# Fitting a nanobody to the toxin RelE

The surface this nanobody covers on RelE, a bacterial addiction module toxin, takes in a short strand, the loop after it and two helices. Exposed hydrophobic side chains lie beside a run of lysines and arginines.

RelE sequence: MKVIKILPVRFYQEESGAIPVLKWLRELSKEDRKIIGDDIKVVQKDWSVGIGTSLVKSLGKSLWEVRSRLDNRIARILFCIESGEIILLHGFIKKTQKTPIQEIDLAIKRMKNYKRIL

Starting nanobody: DVQLVESGGGLVQAGGSLRLSCAASGFTFEEESLYWGRQAPGKGREWVSGIIGGFDSTAYASSVKGRFTISRDNAKNTLYLQMNNLKPEDTALYYCVKDKDDGYSFDRLDGAYDYWGQGTQVTVSS

Computed backbone of the complex, before any changes:
């Protein structure tokens, strides 16, 4: 019998108190937020059983990406796993010129900062 | 119709603890973001702590982090705030708040009313 453990989700919070992923989510429609939220919940469950899904992609350096399809757009939420928890670091939608290295670098900076102040 | 009813306030000495409760109804409790806010005499409203809807992810104002713990019981539709190591500066009227479009702000209205309760008084004596 397998026990499914749902990993808790934490949002990265800056020292100022700001929560960048939450601020970004609030700029989206309710429908878009629900799709992204449901996809993160799938990752919470599937991560516990080690299931690779089309929703999650490794970006290397302990960084992962959730890819949520929003009509004709794709939301990307960059996260890491720390102390058994999913840490949401950065979210964006591909709209125009894509600068994925800049987005990855921001998430890595936040991940390192999160680990330093634990 | 959304209802938020706070309880558990009282008079306590500094260093003490209180647990606030917020009984909620009229919405899908586990899917919405919920917050505690407070207002000290003669001051504006202050965001204290929140649970981000759908994930039970928590966040805290720096003034209470490490001392306060927000939680909820989805089966009872109840939001809690465990307040430990209370200080006179924590004296305030504490509110339970629901806002679909602003996960940690009291003062936002956006096509629907922000909902907040009547509040429960916490008084911390020195």
């Amino acid at each position: 019998m397998k026990v499914i453990k749902i990993l808790p989700v934490r949002f990265y919070q800056e020292e100022s108190g700001a929560i960048p992923v939450l601020k970004w989510l609030r700029e989206l429609s309710k429908e878009d937020r629900k799709i992204i939220g449901d996809d993160i919940k799938v990752v919470q469950k599937d991560w516990s059983v080690g299931i690779g899904t089309s929703l999650v992609k490794s970006l290397g350096k302990s960084l992962w990406e959730v890819r949520s399809r929003l009509d004709n757009r794709i939301a990307r939420i960059l996260f890491c796993i720390e102390s058994g928890e999913i840490i949401l670091l950065h979210g964006f939608i591909k709209k125009t010129q894509k600068t994925p290295i800049q987005e990855i670098d921001l998430a890595i900076k936040r991940m390192k900062n999160y680990k330093r102040i634990l | 119709d959304v209802q938020l009813v706070e309880s558990g306030g009282g008079l306590v000495q500094a260093g003490g603890s209180l647990r606030l409760s917020c009984a909620a109804s009229g919405f899908t409790f586990e899917e919405e973001s919920l917050y505690w806010g407070r207002q000290a005499p003669g001051k504006g409203r202050e965001w204290v702590s929140g649970i981000i809807g759908g994930f039970d992810s928590t966040a805290y104002a720096s003034s209470v982090k490490g001392r306060f713990t927000i939680s909820r019981d989805n089966a009872k539709n109840t939001l809690y705030l465990q307040m430990n190591n209370l200080k006179p500066e924590d004296t305030a009227l504490y509110y339970c708040v629901k806002d679909k479009d602003d996960g940690y702000s009291f003062d936002r209205l956006d096509g629907a009313y922000d909902y907040w309760g009547q509040g429960t008084q916490v008084t911390v004596s020195s």

The structures and changes in binding described here are all computed; none is measured. Numbering is sequential along each chain, not by an antibody scheme. Mutations are always in the nanobody, and the residues they contact are RelE's. Each mutant is built on the running best and compared with it.

## 1. Phe55 to Arg

Phe55, in CDR2, packs against RelE's Val9, Phe11, Gly37, Ile40 and Lys41. With Arg here, predicted binding is sharply down. No reliable pose emerges, probably because a charge is unwelcome in this largely hydrophobic patch.

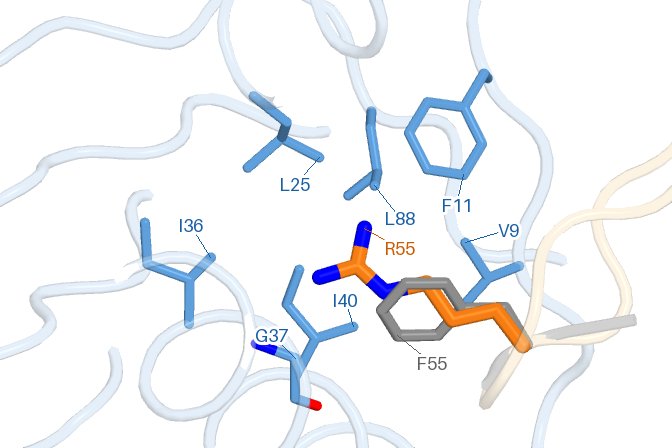
Phe55 to Arg, overlaid on the earlier pose near RelE's Val9, Phe11 and Ile40, with the old side chain gray, the new orange and target residues blue. Throughout, dashed lines are the polar contacts of just the one model drawn; the text goes by what most predictions agree on, which may be fewer bonds.

## 2. Leu34 to Val, Asp107 to Gln

Neither Leu34 in CDR1 nor Asp107 in CDR3 has a steady contact with RelE. The predicted outcome is a gain, and both mutations are carried forward. Gln107 hydrogen-bonds to the backbone of RelE's Gly17, while Val34 still makes no regular contact. The bond may help, but the two effects cannot be separated.

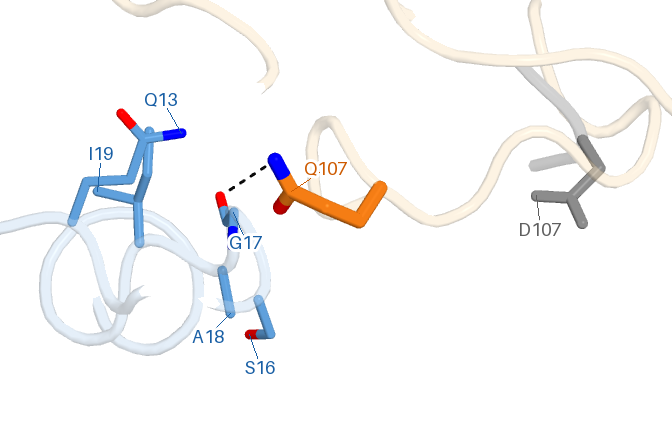
Asp107 to Gln, in the new pose beside RelE's Ser16, Gly17 and Ala18.

## 3. Asp99 to Asn, Tyr104 to Phe

In CDR3, Asp99 forms a salt bridge with RelE's Arg26, which Tyr104 only grazes. Following these mutations, the modelled complex shows severely impaired binding. It has no dependable pose, and the missing charge, the missing hydroxyl or both could be responsible.

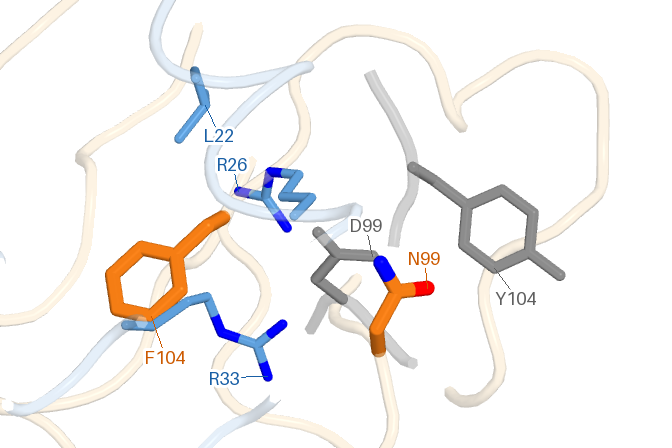
Asp99 to Asn and Tyr104 to Phe, overlaid on the earlier pose near RelE's Leu22, Arg26 and Arg33.

## 4. Ala59 to Tyr, Tyr104 to Lys

Ala59, in CDR2, lightly touches RelE's Gln13 and Ile19, and Tyr104 brushes Arg26. The computed call for this pair is a loss. The pose shifts, with Tyr59 lying against Ile19 and hydrogen-bonding to the Phe11 backbone, and Lys104 just reaching Lys30. Adding positive charge to a basic surface may outweigh those new contacts.

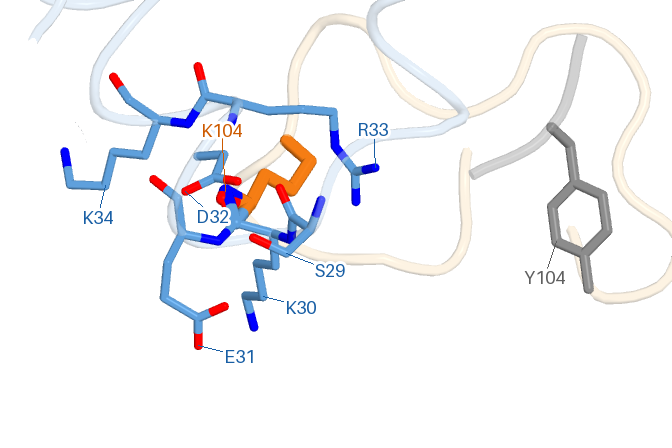
Tyr104 to Lys, in the new pose near RelE's Lys30, Arg33 and Lys34.

## 5. Ala59 to Val

Ala59, at the edge of RelE's Gln13 and Ile19, now changes alone. Predicted binding is up, and Val59 joins the running best. It packs on Ile19, presumably filling space that a methyl group leaves open, although the nanobody's Ile52 loses contact with Phe11.

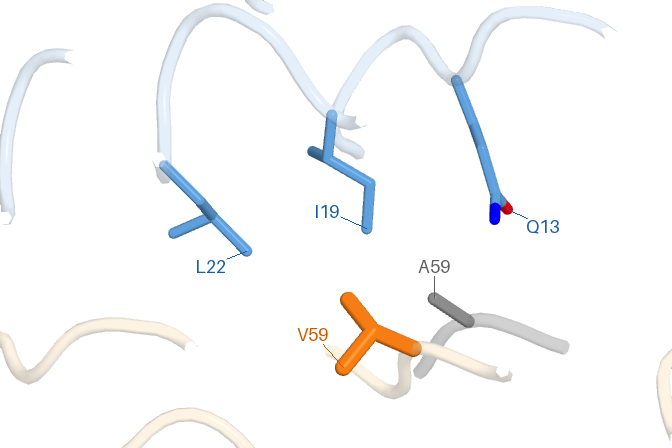
Ala59 to Val, with RelE's Gln13, Ile19 and Leu22.

## 6. Gln107 to Phe

In the current model, Gln107 makes only a glancing contact with RelE's Arg26. Against the running best, the predicted outcome is a loss. Phe107 engages Arg26 no better, so the ring probably sacrifices a polar group without finding anywhere to bury itself.

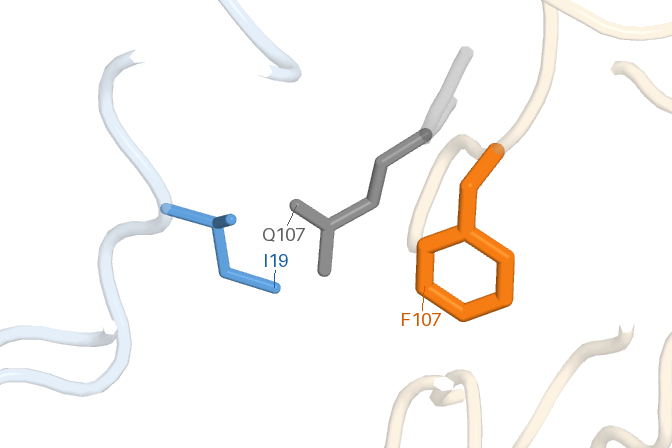
Gln107 to Phe, near RelE's Ile19.

## 7. Tyr104 to Phe, Gln107 to Glu

Tyr104 now lies along RelE's Lys34, Gly37, Asp38 and Lys41, hydrogen-bonding to Asp38, while Gln107 skims Arg26. With both mutations, the complex is predicted to bind less well. Phe104 moves to Leu22, Leu25 and Arg33, Glu107 makes only faint contacts, and the nanobody's Ile52 regains Phe11. The hydroxyl may be what holds the ring by Asp38, though Glu107 could share the blame.

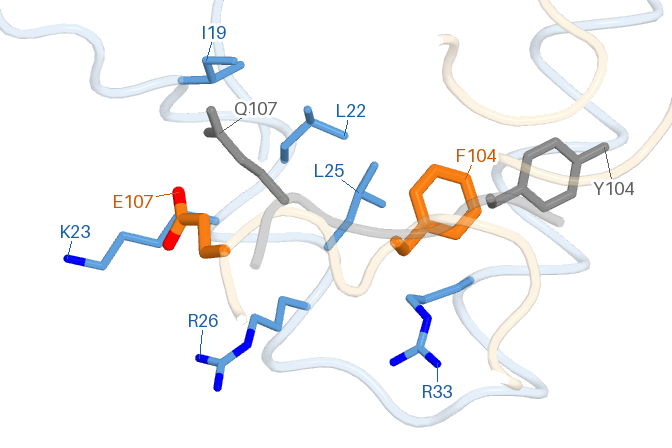
Tyr104 to Phe and Gln107 to Glu, in the new pose near RelE's Leu22, Leu25, Arg26 and Arg33.

## 8. Ile52 to Val

Ile52, in CDR2, rests on RelE's Leu22. The computed call for Val is a gain, and it is kept. Val52 packs on both Phe11 and Leu22, and the nanobody's Ser105 comes to lie against Arg26. Removing one carbon seems to let the surfaces settle together.

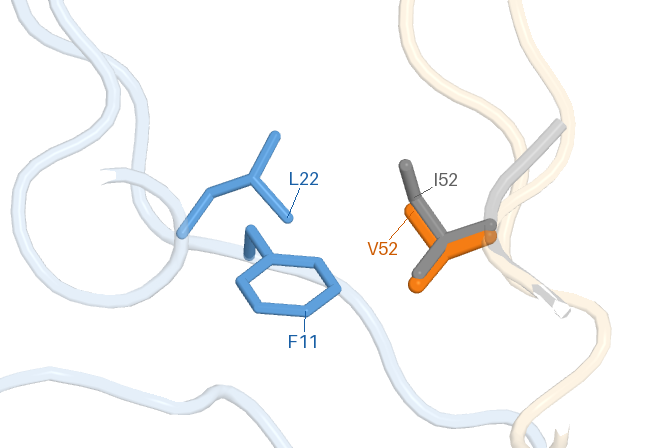
Ile52 to Val, with RelE's Phe11 and Leu22.

## 9. Val59 to Leu, Tyr104 to Gln

Val59 sits on RelE's Ile19, while Tyr104 covers Arg33, Lys34, Gly37 and Asp38 and hydrogen-bonds to the last. Here predicted binding drops steeply. Leu59 keeps Ile19, but Gln104 scarcely reaches Arg26 and Arg33. The nanobody also loses the Ser105 contact with Arg26 and a hydrogen bond from the Phe55 backbone to Gln44. The missing ring is the likelier cause, though it is not isolated.

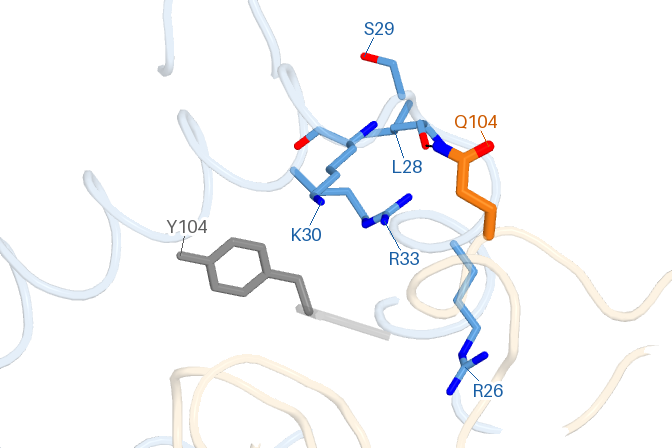
Tyr104 to Gln, in the new pose near RelE's Arg26, Lys30 and Arg33.

## 10. Phe55 to Thr, Asp99 to Thr

Phe55 contacts RelE's Val9, Phe11, Gly37 and Ile40, and its backbone bonds to Gln44; Asp99 has no steady partner in this model. The predicted outcome is a large loss. No credible pose is found, and the earlier contacts point to Phe55 without proving it responsible.

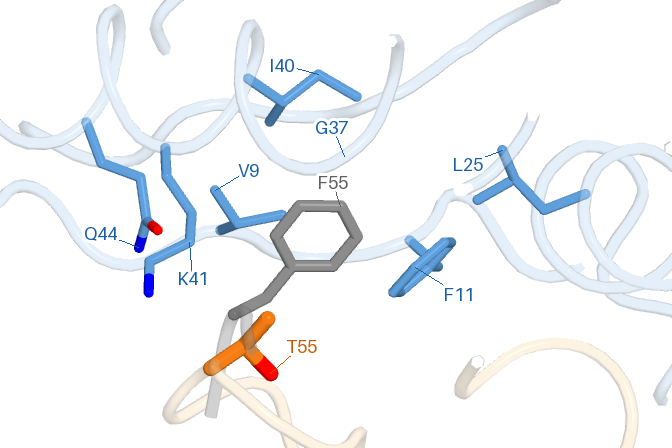
Phe55 to Thr, overlaid on the earlier pose near RelE's Val9, Phe11 and Ile40.

## 11. Tyr104 to Glu

Tyr104, spanning RelE's Arg33 to Asp38, changes on its own. The modelled complex shows badly impaired binding. Glu104 moves to Arg26 and the pose shifts, costing the nanobody's Phe55 its contacts with Val9 and Gln44, and its Lys65 a hydrogen bond to Gln13. Even on a basic surface, a carboxylate appears unable to replace a ring that packs along the helix and donates a hydrogen bond to Asp38.

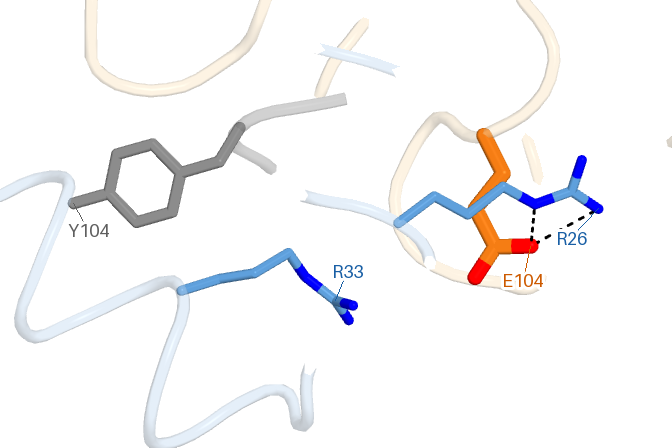
Tyr104 to Glu, in the new pose with RelE's Arg26 and Arg33.

## 12. Phe55 to Thr

Phe55, seated among RelE's Val9, Phe11, Gly37 and Ile40, becomes Thr with Asp99 left intact. The computed call is a heavy loss. Again there is no trustworthy pose, so this mutation alone is enough. Thr is probably too small and polar to bridge strand and helix.

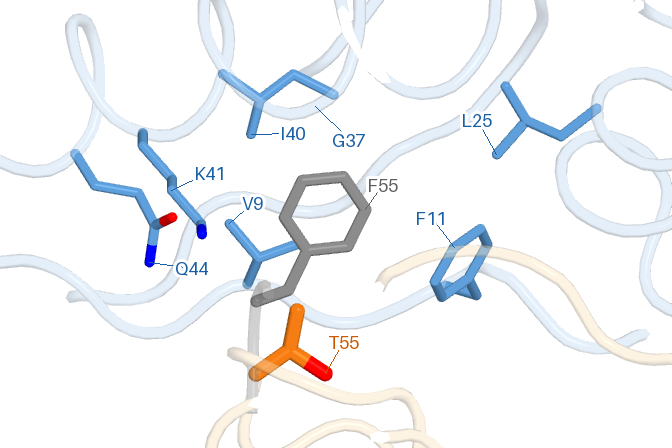
Phe55 to Thr, among RelE's Val9, Phe11, Gly37 and Ile40.

## 13. Val52 to Ser, Phe106 to Tyr

Val52 and CDR3's Phe106 both pack on RelE's Leu22, and Val52 also meets Phe11. Predicted binding is far down. The complex has no convincing pose. Each mutation brings a hydroxyl to a hydrophobic contact, so either could be at fault.

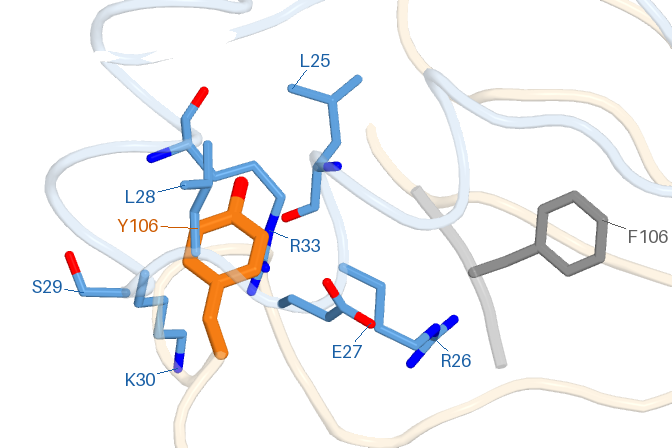
Phe106 to Tyr, overlaid on the earlier pose near RelE's Leu25, Arg26 and Arg33.

## 14. Gly54 to Trp, Tyr104 to His

Gly54, in CDR2, just brushes RelE's Lys41 and Gln44, while Tyr104 holds the stretch from Arg33 to Asp38. The predicted outcome is a large loss. Trp54 packs on Lys34, Gly37 and Lys41, taking over part of the tyrosine's site, and His104 only grazes Arg33. The nanobody's Phe55 loses Gln44 and its Ser105 loses Arg26. The new ring apparently does not compensate, though either mutation could be harmful.

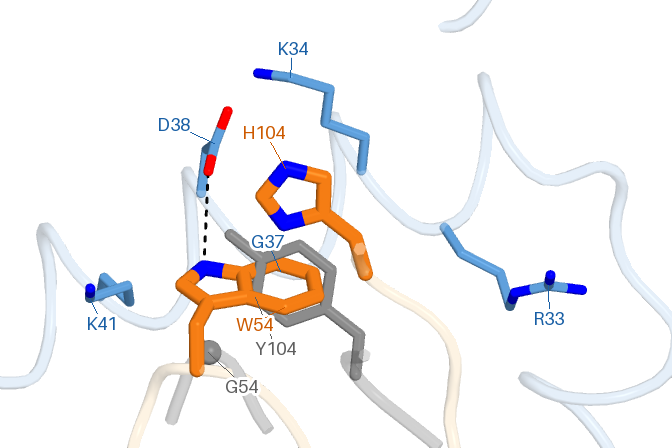
Gly54 to Trp and Tyr104 to His, in the new pose along RelE's Arg33, Lys34, Gly37, Asp38 and Lys41.

## 15. Ser57 to Asp

Ser57, in CDR2, hydrogen-bonds to the backbone of RelE's Val9 and rests against Phe11. Following the mutation, the modelled complex binds much more weakly. Yet Asp57 makes a salt bridge with Arg10 and bonds to the Phe11 backbone. The Val9 bond is gone, the nanobody's Tyr104 loses Arg33, and its Phe55 trades the Gln44 bond for packing. The contacts do not fully explain the drop, but stripping water from a carboxylate may be costly here.

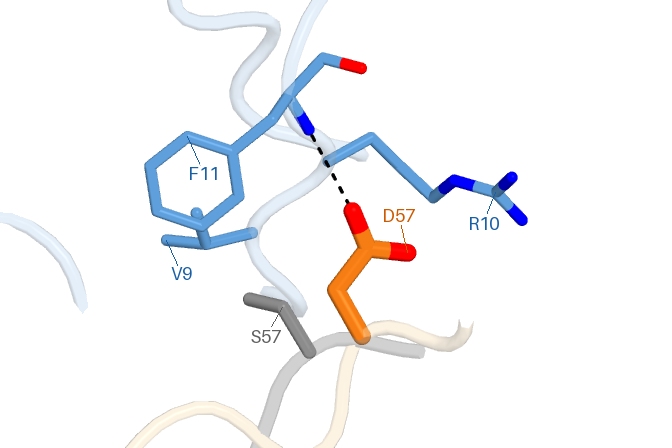
Ser57 to Asp, against RelE's Val9, Arg10 and Phe11.

## 16. Val59 to Pro

Val59 packs on RelE's Ile19. The computed call for Pro is a loss. It still meets Ile19, but the nanobody's Val52, Phe55 and Lys65 lose contacts with Phe11, Gln44 and Gln13, respectively. Proline's constrained backbone may distort this part of CDR2.

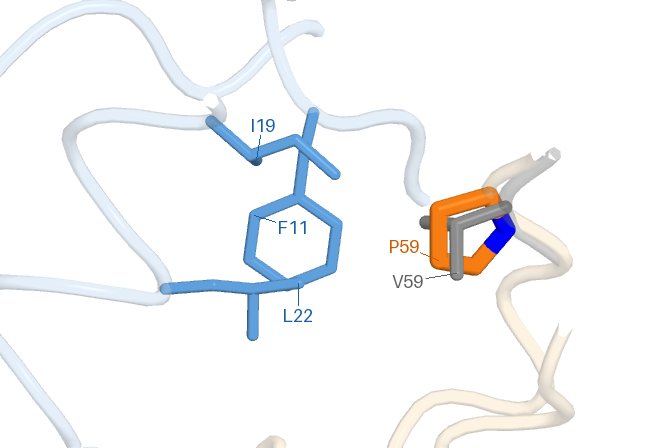
Val59 to Pro, with RelE's Phe11, Ile19 and Leu22.

## 17. Gly54 to Arg

Gly54 lies at the fringe of RelE's Lys41 and Gln44. With Arg, predicted binding is down. The nanobody takes a different pose, in which Arg54 only skims Glu31, Ile35 and Asp38. A long, positive side chain probably fits poorly beside Lys41.

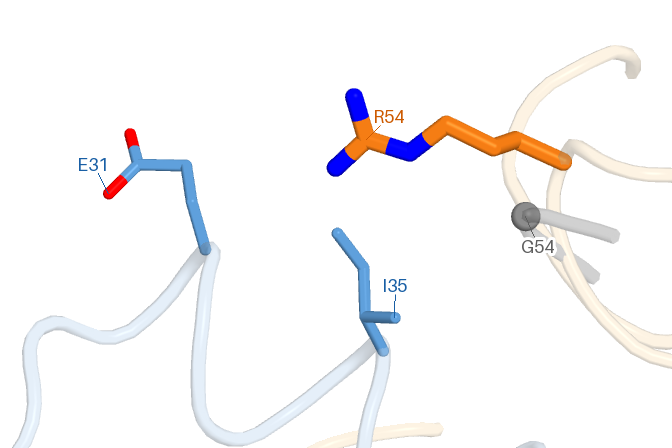
Gly54 to Arg, in the new pose with RelE's Glu31 and Ile35.

## 18. Gln107 to Asp, Arg108 to Tyr

Gln107 now packs on RelE's Arg26, which Arg108 touches lightly. The predicted outcome is a gain, and both mutations are kept. Asp107, the starting residue, stays on Arg26, while Tyr108 packs on Ile19, Leu22 and Lys23 and hydrogen-bonds to the Ile19 backbone. The nanobody's Trp47 picks up Ile19, its Leu109 meets Lys23 and its Asp101 forms a salt bridge with Arg26, though Phe55 loses the Gln44 bond. Added packing and a more negative loop could both contribute.

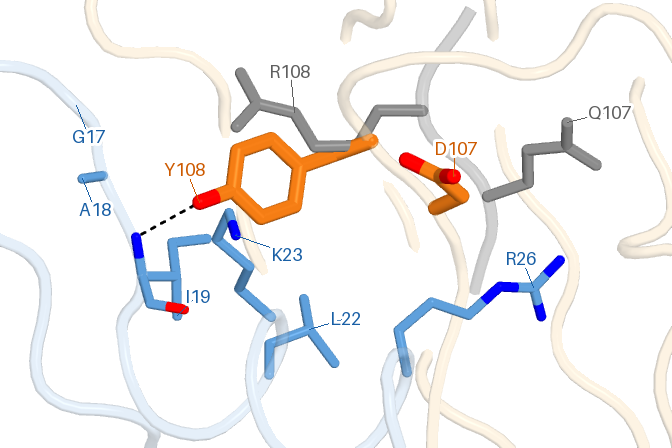
Gln107 to Asp and Arg108 to Tyr, with RelE's Ile19, Leu22, Lys23 and Arg26.

## What RelE wants from a binder

The best design overall differs from the start by Leu34 to Val, Ile52 to Val, Ala59 to Val and Arg108 to Tyr. It is predicted to bind far better, with a confidently modelled interface.

Final nanobody: DVQLVESGGGLVQAGGSLRLSCAASGFTFEEESVYWGRQAPGKGREWVSGIVGGFDSTVYASSVKGRFTISRDNAKNTLYLQMNNLKPEDTALYYCVKDKDDGYSFDYLDGAYDYWGQGTQVTVSS

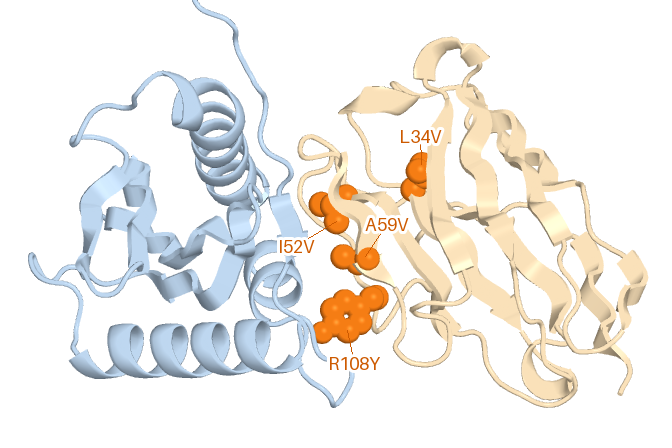
The final complex, with RelE pale blue, the nanobody pale orange and side chains that differ from the start as orange spheres.

The predictions favor close hydrophobic packing from CDR2: Phe55 among RelE's Val9, Phe11 and Ile40, and compact valines at 52 and 59 against Phe11, Leu22 and Ile19. Beside them, a small, neutral Ser57 bonds to the strand's backbone.

In CDR3, the favored design puts Tyr104 along the helix at RelE's Asp38, Phe106 on Leu22 and Tyr108 across Ile19, Leu22 and Lys23. The nanobody's Asp99 and Asp101 pair with RelE's Arg26, and Asp101 also reaches Lys30 and Arg33, though neither aspartate is tested alone.

The predictions argue against replacing Tyr104, polar or charged residues at 55, bulk at 54, Pro at 59 and Phe at 107. Negative charge appears to suit the basic patch around RelE's Arg26, but not as a substitute for the nanobody's Ser57 or Tyr104.